How can a small protein settle on a surface where oily and aromatic side chains lie among charged ones? It has to cover the nonpolar groups while leaving the charges either water or a partner. The surface here belongs to a DUF2653 family protein from Paenibacillus, possibly a single domain of it, and the binder is a 74-residue minibinder. All structures and outcomes below are computed, with the effect of each change inferred from a predicted complex rather than measured.

Target sequence: MKIWFAEQDVIDAACVYVAETYQVPIERLNAELRYDEGIGIRGTVEDREHSRLFDLSERDLVDGAVLYLSNYHSFDPRRLTVELQFDENEGVTAVVEKVEVSG

Starting binder: NNRPLPPLSLMTLKERFVRLGAMYMGISPSDPEYARVLASVTEEEARRAYRALQEGDAAEFERLYREKLRRVRQ

Folding the sequences together gives this model.
Amino acid sequence: MKIWFAEQDVIDAACVYVAETYQVPIERLNAELRYDEGIGIRGTVEDREHSRLFDLSERDLVDGAVLYLSNYHSFDPRRLTVELQFDENEGVTAVVEKVEVSG
Amino acid sequence: NNRPLPPLSLMTLKERFVRLGAMYMGISPSDPEYARVLASVTEEEARRAYRALQEGDAAEFERLYREKLRRVRQ
Repeated sequence: MKIWFAEQDVIDAACVYVAETYQVPIERLNAELRYDEGIGIRGTVEDREHSRLFDLSERDLVDGAVLYLSNYHSFDPRRLTVELQFDENEGVTAVVEKVEVSG
Repeated sequence: NNRPLPPLSLMTLKERFVRLGAMYMGISPSDPEYARVLASVTEEEARRAYRALQEGDAAEFERLYREKLRRVRQ
């Protein structure tokens, strides 16, 4: 069973990552995603009240997607695999699958 | 900015149901069907779907969303 993250969902996941990691209220955060050839997929999250920027690697975005599903939709974070994707028309997206635990 | 969706911390249970269901189907939040499903969902339907999800029955959650989506498409 697959869960499809559109670009806005990945943006929200990036905000969740920063909110959880740095204990910043999520409503203050705004995220932008980008794809840089040679580097890959990245994100930048801004805390608008303190003019702070957080740079997120692809792995940080993966962790954010896991946190998004576990915190807001009751998924077990240990049973998810995430694949980020970039498409010129759709932007940065992700596909998440539930991993069956052996048995 | 832009958002067709509220911040996660402010989503109602109906909004969460529709958001996750659309993610199962690969439906963009900017798709007109997203808004039509949201307008059709009741609180009871969302509560039932999330109860199923919390009990580990993600297939039932998806089935409930898919049934609502089918009605909207008809």

The starting binder is the first working design. It has no reliable predicted placement on the target, so its contacts are unknown. Replacements always refer to the binder.

Trial 1. What happens with p.Ser9Tyr in the opening loop, p.Arg16Ser and p.Arg19Ile in helix 1, and p.Gln54Thr in helix 3?

Prediction: The variant ranks lower and is set aside. Its placement is also uncertain, so contacts cannot explain the result. Losing the positive charges may matter, but no replacement is tested separately.

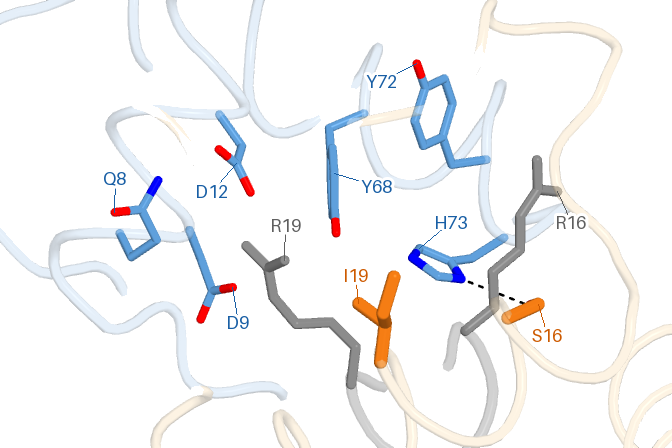
p.Arg19Ile and p.Arg16Ser near target Asp9, Asp12 and His73, with old side chains in gray, new ones in orange and target residues in blue. These views use one predicted model apiece and draw its polar contacts as dashes; the text counts only contacts that most of the models share.

Trial 2. What does p.Met23Ala do, cutting a long, flexible side chain in helix 1 to a methyl group?

Prediction: It is predicted to impair binding, and Met23 stays. The binder still has no clear position, so lost nonpolar surface is only a possible reason.

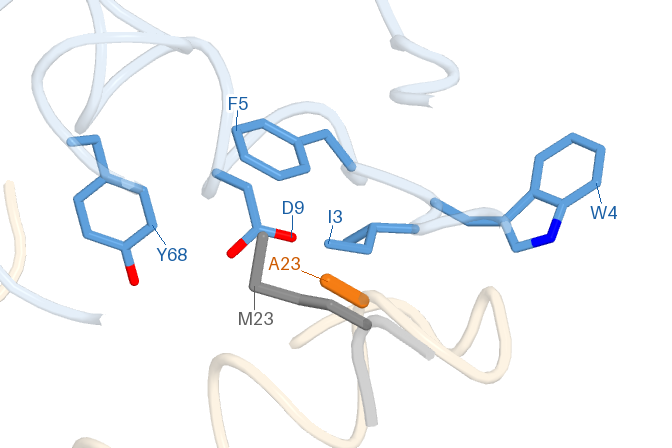
p.Met23Ala beside target Ile3, Trp4, Phe5, Asp9 and Tyr68.

Trial 3. How does the binder respond to p.Leu8Gly in the opening loop and p.Leu20Ala in helix 1?

Prediction: The modelled interaction gets weaker, and both leucines remain. Each replacement removes hydrophobic bulk, and glycine also loosens the backbone, but without a dependable pose the cause is unclear.

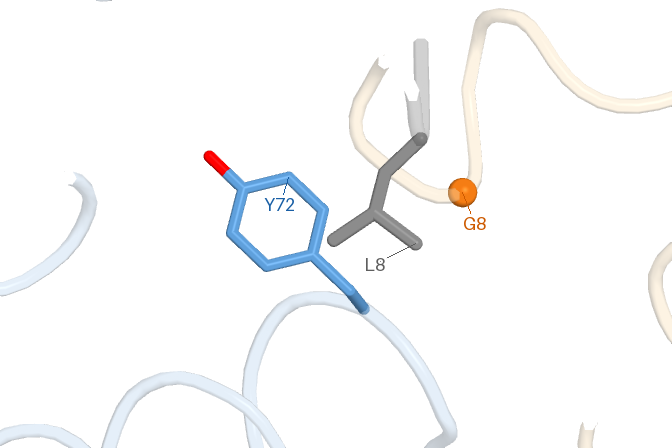
p.Leu8Gly near target Tyr72, with the old binder laid onto the new pose.

Trial 4. What follows from p.Tyr24Asp, which trades an aromatic ring in helix 1 for a short acid?

Prediction: The variant ranks higher and becomes the working design. The binder now takes a definite position, with Asp24 against target Met1 and Ile3. These contacts involve no salt bridge and do not explain why aspartate outdoes tyrosine.

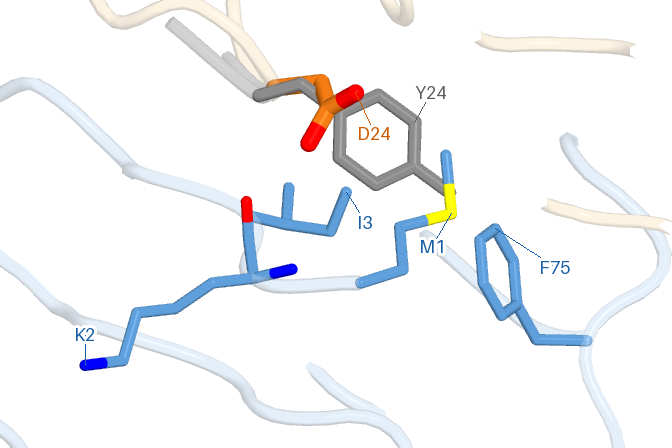
p.Tyr24Asp with target Met1, Lys2, Ile3 and Phe75.

Trial 5. Binder Leu53 in helix 3 rests on target Phe75, and Glu62 in helix 4 on target Met1. What do p.Leu53Trp and p.Glu62Tyr bring?

Prediction: They are predicted to destabilize the complex greatly and are discarded. The placement becomes uncertain again. One or both rings may be too bulky for the space available.

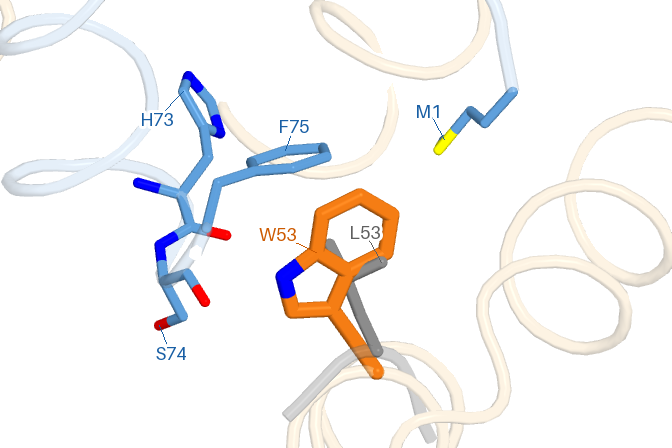
p.Leu53Trp laid onto the earlier pose, near target Met1, His73, Ser74 and Phe75.

Trial 6. In helix 1, Leu20 packs against target Ile3, His73 and Phe75, while Asp24 meets Met1 and Ile3. How do p.Leu20Gln and p.Asp24Gly fare?

Prediction: This variant ranks far lower and is not kept. No reliable pose survives. Glutamine brings a polar amide to a largely nonpolar patch, and glycine can weaken a helix, so either could be responsible.

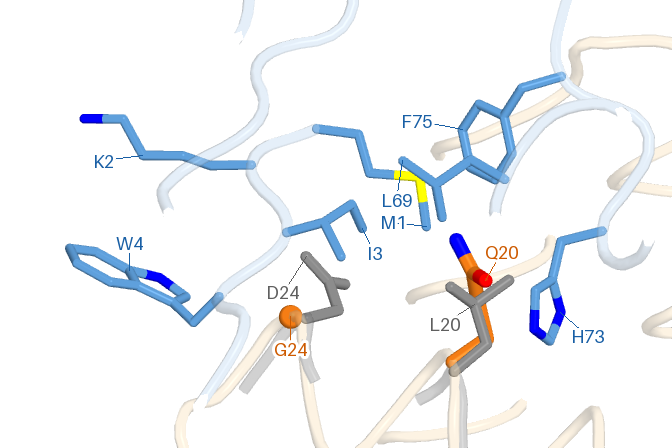
p.Leu20Gln and p.Asp24Gly laid onto the earlier pose, near target Met1, Ile3, His73 and Phe75.

Trial 7. In the opening loop, Pro6 has no lasting target contact, and Leu8 lies against target Tyr68 and Tyr72. What comes of p.Pro6Ile with p.Leu8Pro?

Prediction: The pair is predicted to improve binding, and both are carried forward. Ile6 grazes target Asp12, Pro8 meets both tyrosines and Val16, and binder Ser9 now rests on Tyr72. Proline rings often pack well against aromatics, and moving the proline may reshape the loop, though neither replacement can be credited alone.

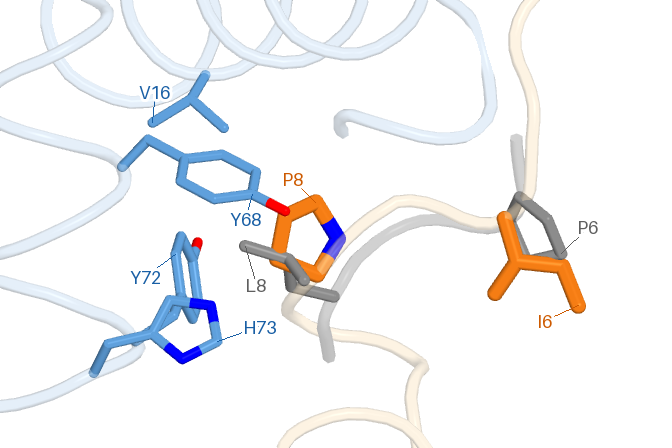
p.Leu8Pro and p.Pro6Ile with target Val16, Tyr68, Tyr72 and His73.

Trial 8. Binder Glu62 now only brushes target Met1. What is the effect of p.Glu62Val?

Prediction: The variant is expected to be a weaker binder, so Glu62 stays. Val62 packs against Met1, as does binder Leu20. These added contacts do not account for the decline.

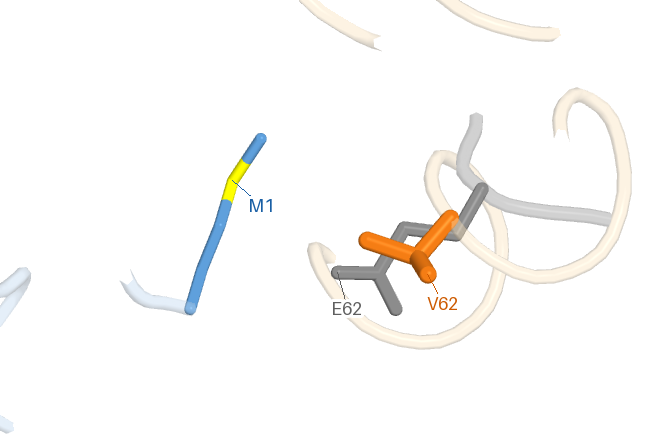
p.Glu62Val beside target Met1.

Trial 9. What if p.Glu62Val, at the same light contact with Met1, comes with p.Val37Thr, at a helix 2 position with no steady target contact?

Prediction: The modelled interaction gets much weaker, and neither is adopted. The Met1 contacts match those in trial 8, and Thr37 stays clear of the target. The extra loss points to threonine, whose hydroxyl may disturb the binder's own packing.

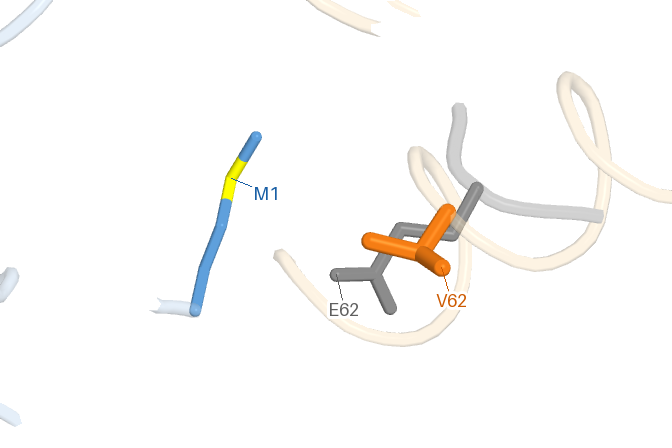
p.Glu62Val next to target Met1.

Trial 10. Leu5 in the opening loop skims target Gln8 and Asp12, while Met25 in helix 1 has no regular target partner. What results from p.Leu5Arg and p.Met25Glu?

Prediction: Together they are predicted to stabilize the complex, and both enter the working design. Arg5 packs on Gln8 and forms a backbone hydrogen bond to Asp12, which binder Pro4 now also touches. Arginine plausibly suits this polar, acidic patch. Glu25 makes no steady target contact but could contribute indirectly.

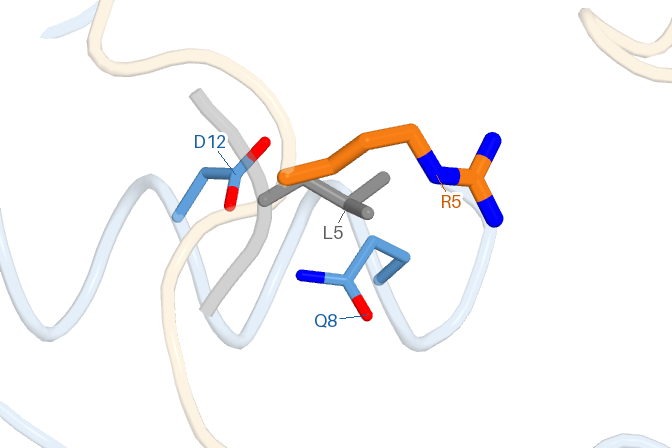
p.Leu5Arg with target Gln8 and Asp12.

Trial 11. With binder Leu53 on target Phe75 and Glu62 packed against Met1, what do p.Leu53Ile and p.Glu62Arg change?

Prediction: The ranking is about level, and the working design stands. Ile53 reaches Ser74 as well as Phe75, while Arg62 only grazes Met1 and Lys2. Both may be neutral, or their effects may cancel.

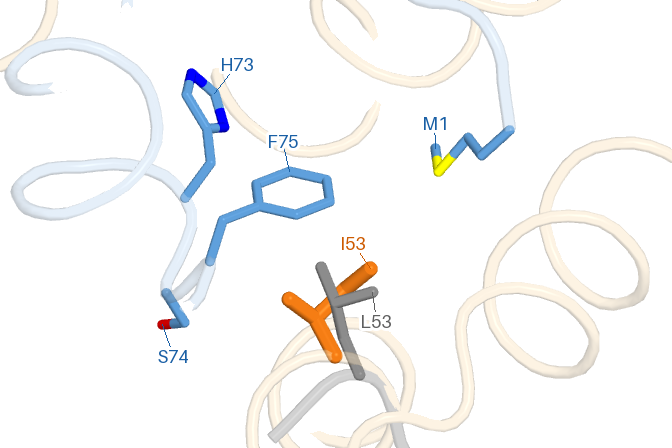
p.Leu53Ile near target Met1, His73, Ser74 and Phe75.

Trial 12. Binder Leu20 sits among target Met1, Ile3, His73 and Phe75. How is p.Leu20Phe received there?

Prediction: It is predicted to impair binding severely, so Leu20 remains. The binder loses its defined position. Since phenylalanine is also hydrophobic, the likely problem is shape: its rigid ring may not fit where leucine does.

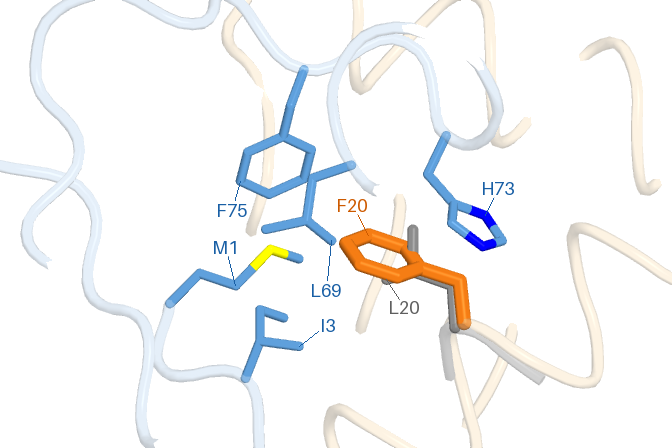
p.Leu20Phe laid onto the earlier pose, among target Met1, Ile3, Leu69, His73 and Phe75.

Trial 13. What does p.Leu53Val do on its own, at the helix 3 contact with target Phe75?

Prediction: The modelled interaction gets stronger, and Val53 is kept. It touches Ser74 and Phe75, and binder Ala58 gains contact with target Lys98. Binder Asn2 loses a backbone hydrogen bond to target Ala31, Pro4 leaves Asp12, and Arg3 is no longer near the like charge of target Arg48. The shorter side chain may let the binder settle differently, since isoleucine reached the same partners in trial 11 without a net gain.

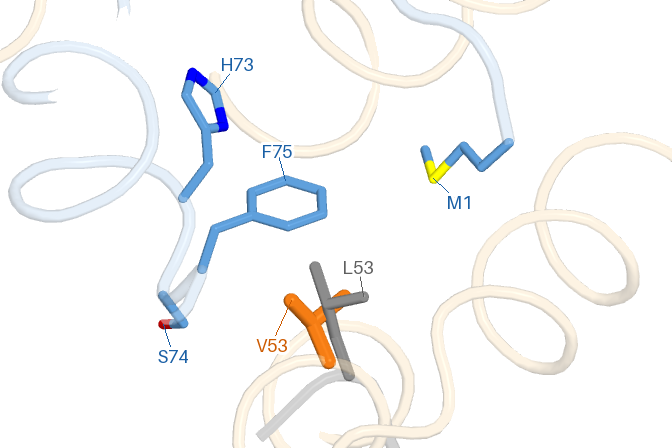
p.Leu53Val near target Met1, His73, Ser74 and Phe75.

Trial 14. Binder Pro8 contacts target Val16, Tyr68 and Tyr72. Asp24 and Glu62 touch Met1, and Ala58 in helix 4 touches Met1 and Lys98. What happens with p.Pro8Val, p.Asp24Phe, p.Ala58Asp and p.Glu62Val?

Prediction: The combination ranks higher and becomes the working design. Val8 keeps the tyrosines and exchanges Val16 for Asp12. Phe24 covers Met1, Ile3 and Phe75, while binder Leu20 withdraws from Met1 and Ile3. Asp58 packs on Met1, Phe75 and Lys98 and forms a salt bridge with that lysine, and Val62 rests on Met1.

The nonpolar cover and the charge pair are plausible reasons, but neither is isolated. Val62 was unfavorable alone in trial 8, so it may depend on its new neighbors or simply be outweighed by their gains.

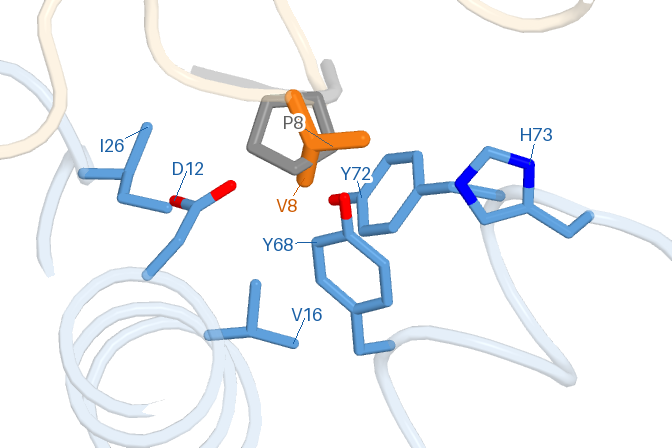
p.Pro8Val with target Asp12, Val16, Tyr68 and Tyr72.

Trial 15. Binder Arg5 now lightly touches target Gln8, and Val8 lies on Asp12, Tyr68 and Tyr72. How do p.Arg5Lys and p.Val8Pro compare?

Prediction: A weaker binder is expected, so Arg5 and Val8 stay. Lys5 packs on Gln8, and Pro8 has the same partners as valine. The contacts offer no clear reason for the drop.

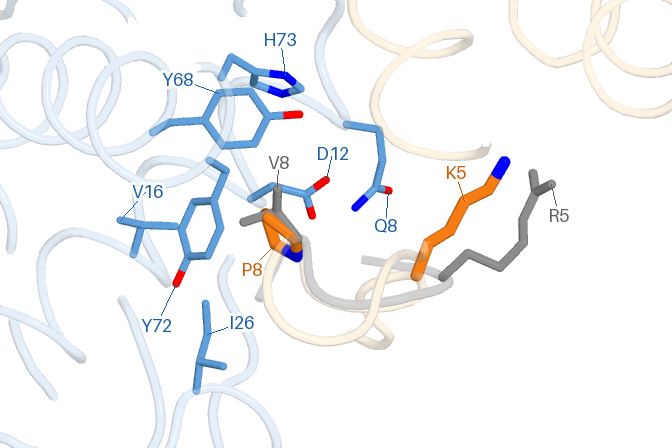
p.Val8Pro and p.Arg5Lys with target Gln8, Asp12, Tyr68 and Tyr72.

Trial 16. At the binder's N-terminus, Asn1 brushes target Gln8 and Ile11, and Arg3 brushes Gln8. Val8 meets Asp12, Tyr68 and Tyr72, and Phe24 meets Met1, Ile3 and Phe75. What follows from p.Asn1Ser, p.Arg3Ile, p.Val8Phe and p.Phe24Met?

Prediction: The set is predicted to destabilize the complex markedly and is dropped. Ser1 adds a faint contact with target Asn30, binder Ile3 has no steady partner, and Phe8 extends to Val16 and Ile26. Met24 misses Phe75, although Leu20 regains target Ile3. Binder Pro7, Ser9 and Val62 lose their contacts with Ile26, Tyr72 and Met1, respectively. The ring at position 8 may displace its loop neighbors, but the other replacements could share the blame.

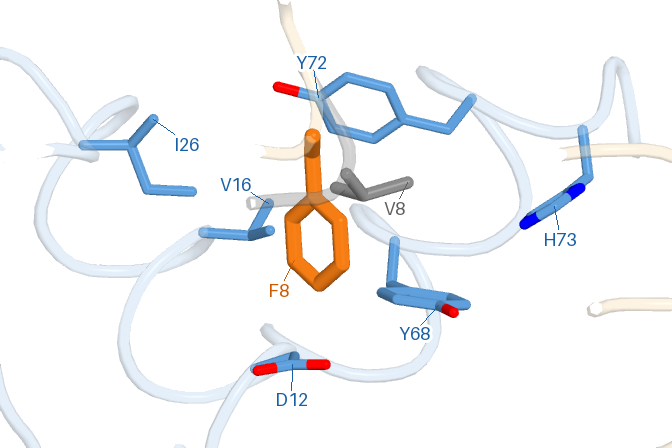
p.Val8Phe with target Asp12, Val16, Ile26, Tyr68 and Tyr72.

The best design overall is the one from trial 14. It ranks far higher than the start and has a confidently predicted interface. It carries p.Leu5Arg, p.Pro6Ile, p.Leu8Val, p.Tyr24Phe, p.Met25Glu, p.Leu53Val, p.Ala58Asp and p.Glu62Val.

Final binder: NNRPRIPVSLMTLKERFVRLGAMFEGISPSDPEYARVLASVTEEEARRAYRAVQEGDDAEFVRLYREKLRRVRQ

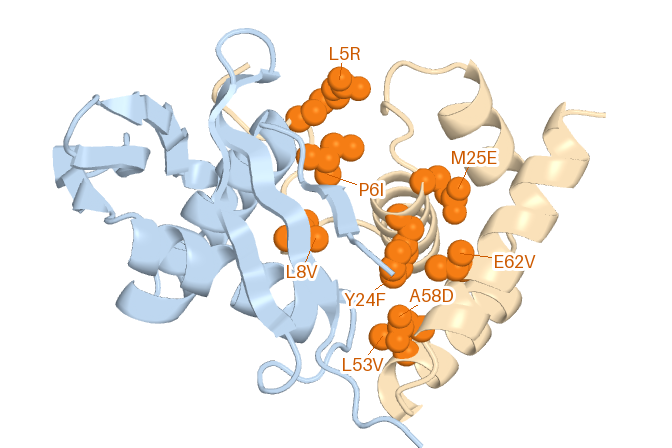
The final complex, with the target in pale blue, the binder in pale orange and side chains that differ from the start as orange spheres.

What does this target want from a binder? The predictions favor a nonpolar center on helix 1. Binder Met23 lies across target Ile3, Trp4, Phe5, Asp9 and Tyr68, with a hydrogen bond between its backbone and that of Trp4. Leucine at 20 covers His73 and Phe75, and a small branched valine at 53 fits against Ser74 and Phe75. Phenylalanine at 24 covers Met1, Ile3 and Phe75, though the earlier gain with aspartate shows that this position does not simply demand a ring. At loop position 8, the favored designs place a compact valine or proline on Tyr68 and Tyr72.

Polar partners surround this center. Binder Arg19 pairs with target Asp9, and Asp58 with Lys98. Tyr50 and the Gly56 backbone form hydrogen bonds to His73 and Lys98, respectively, while Arg16 packs on His73 and Gln54 on Ser74. None of these is tested in isolation.

The predictions argue against alanine at 23, phenylalanine at 20 and, at least alongside Val62, threonine at 37. Valine at 62 is favored only as part of a combination. Smaller or polar residues at 20 and large rings at 8, 53 or 62 call for caution, although they appear only with other replacements. Throughout, the predictions favor side chains that fit their patch, and extra contacts alone do not ensure a higher rank.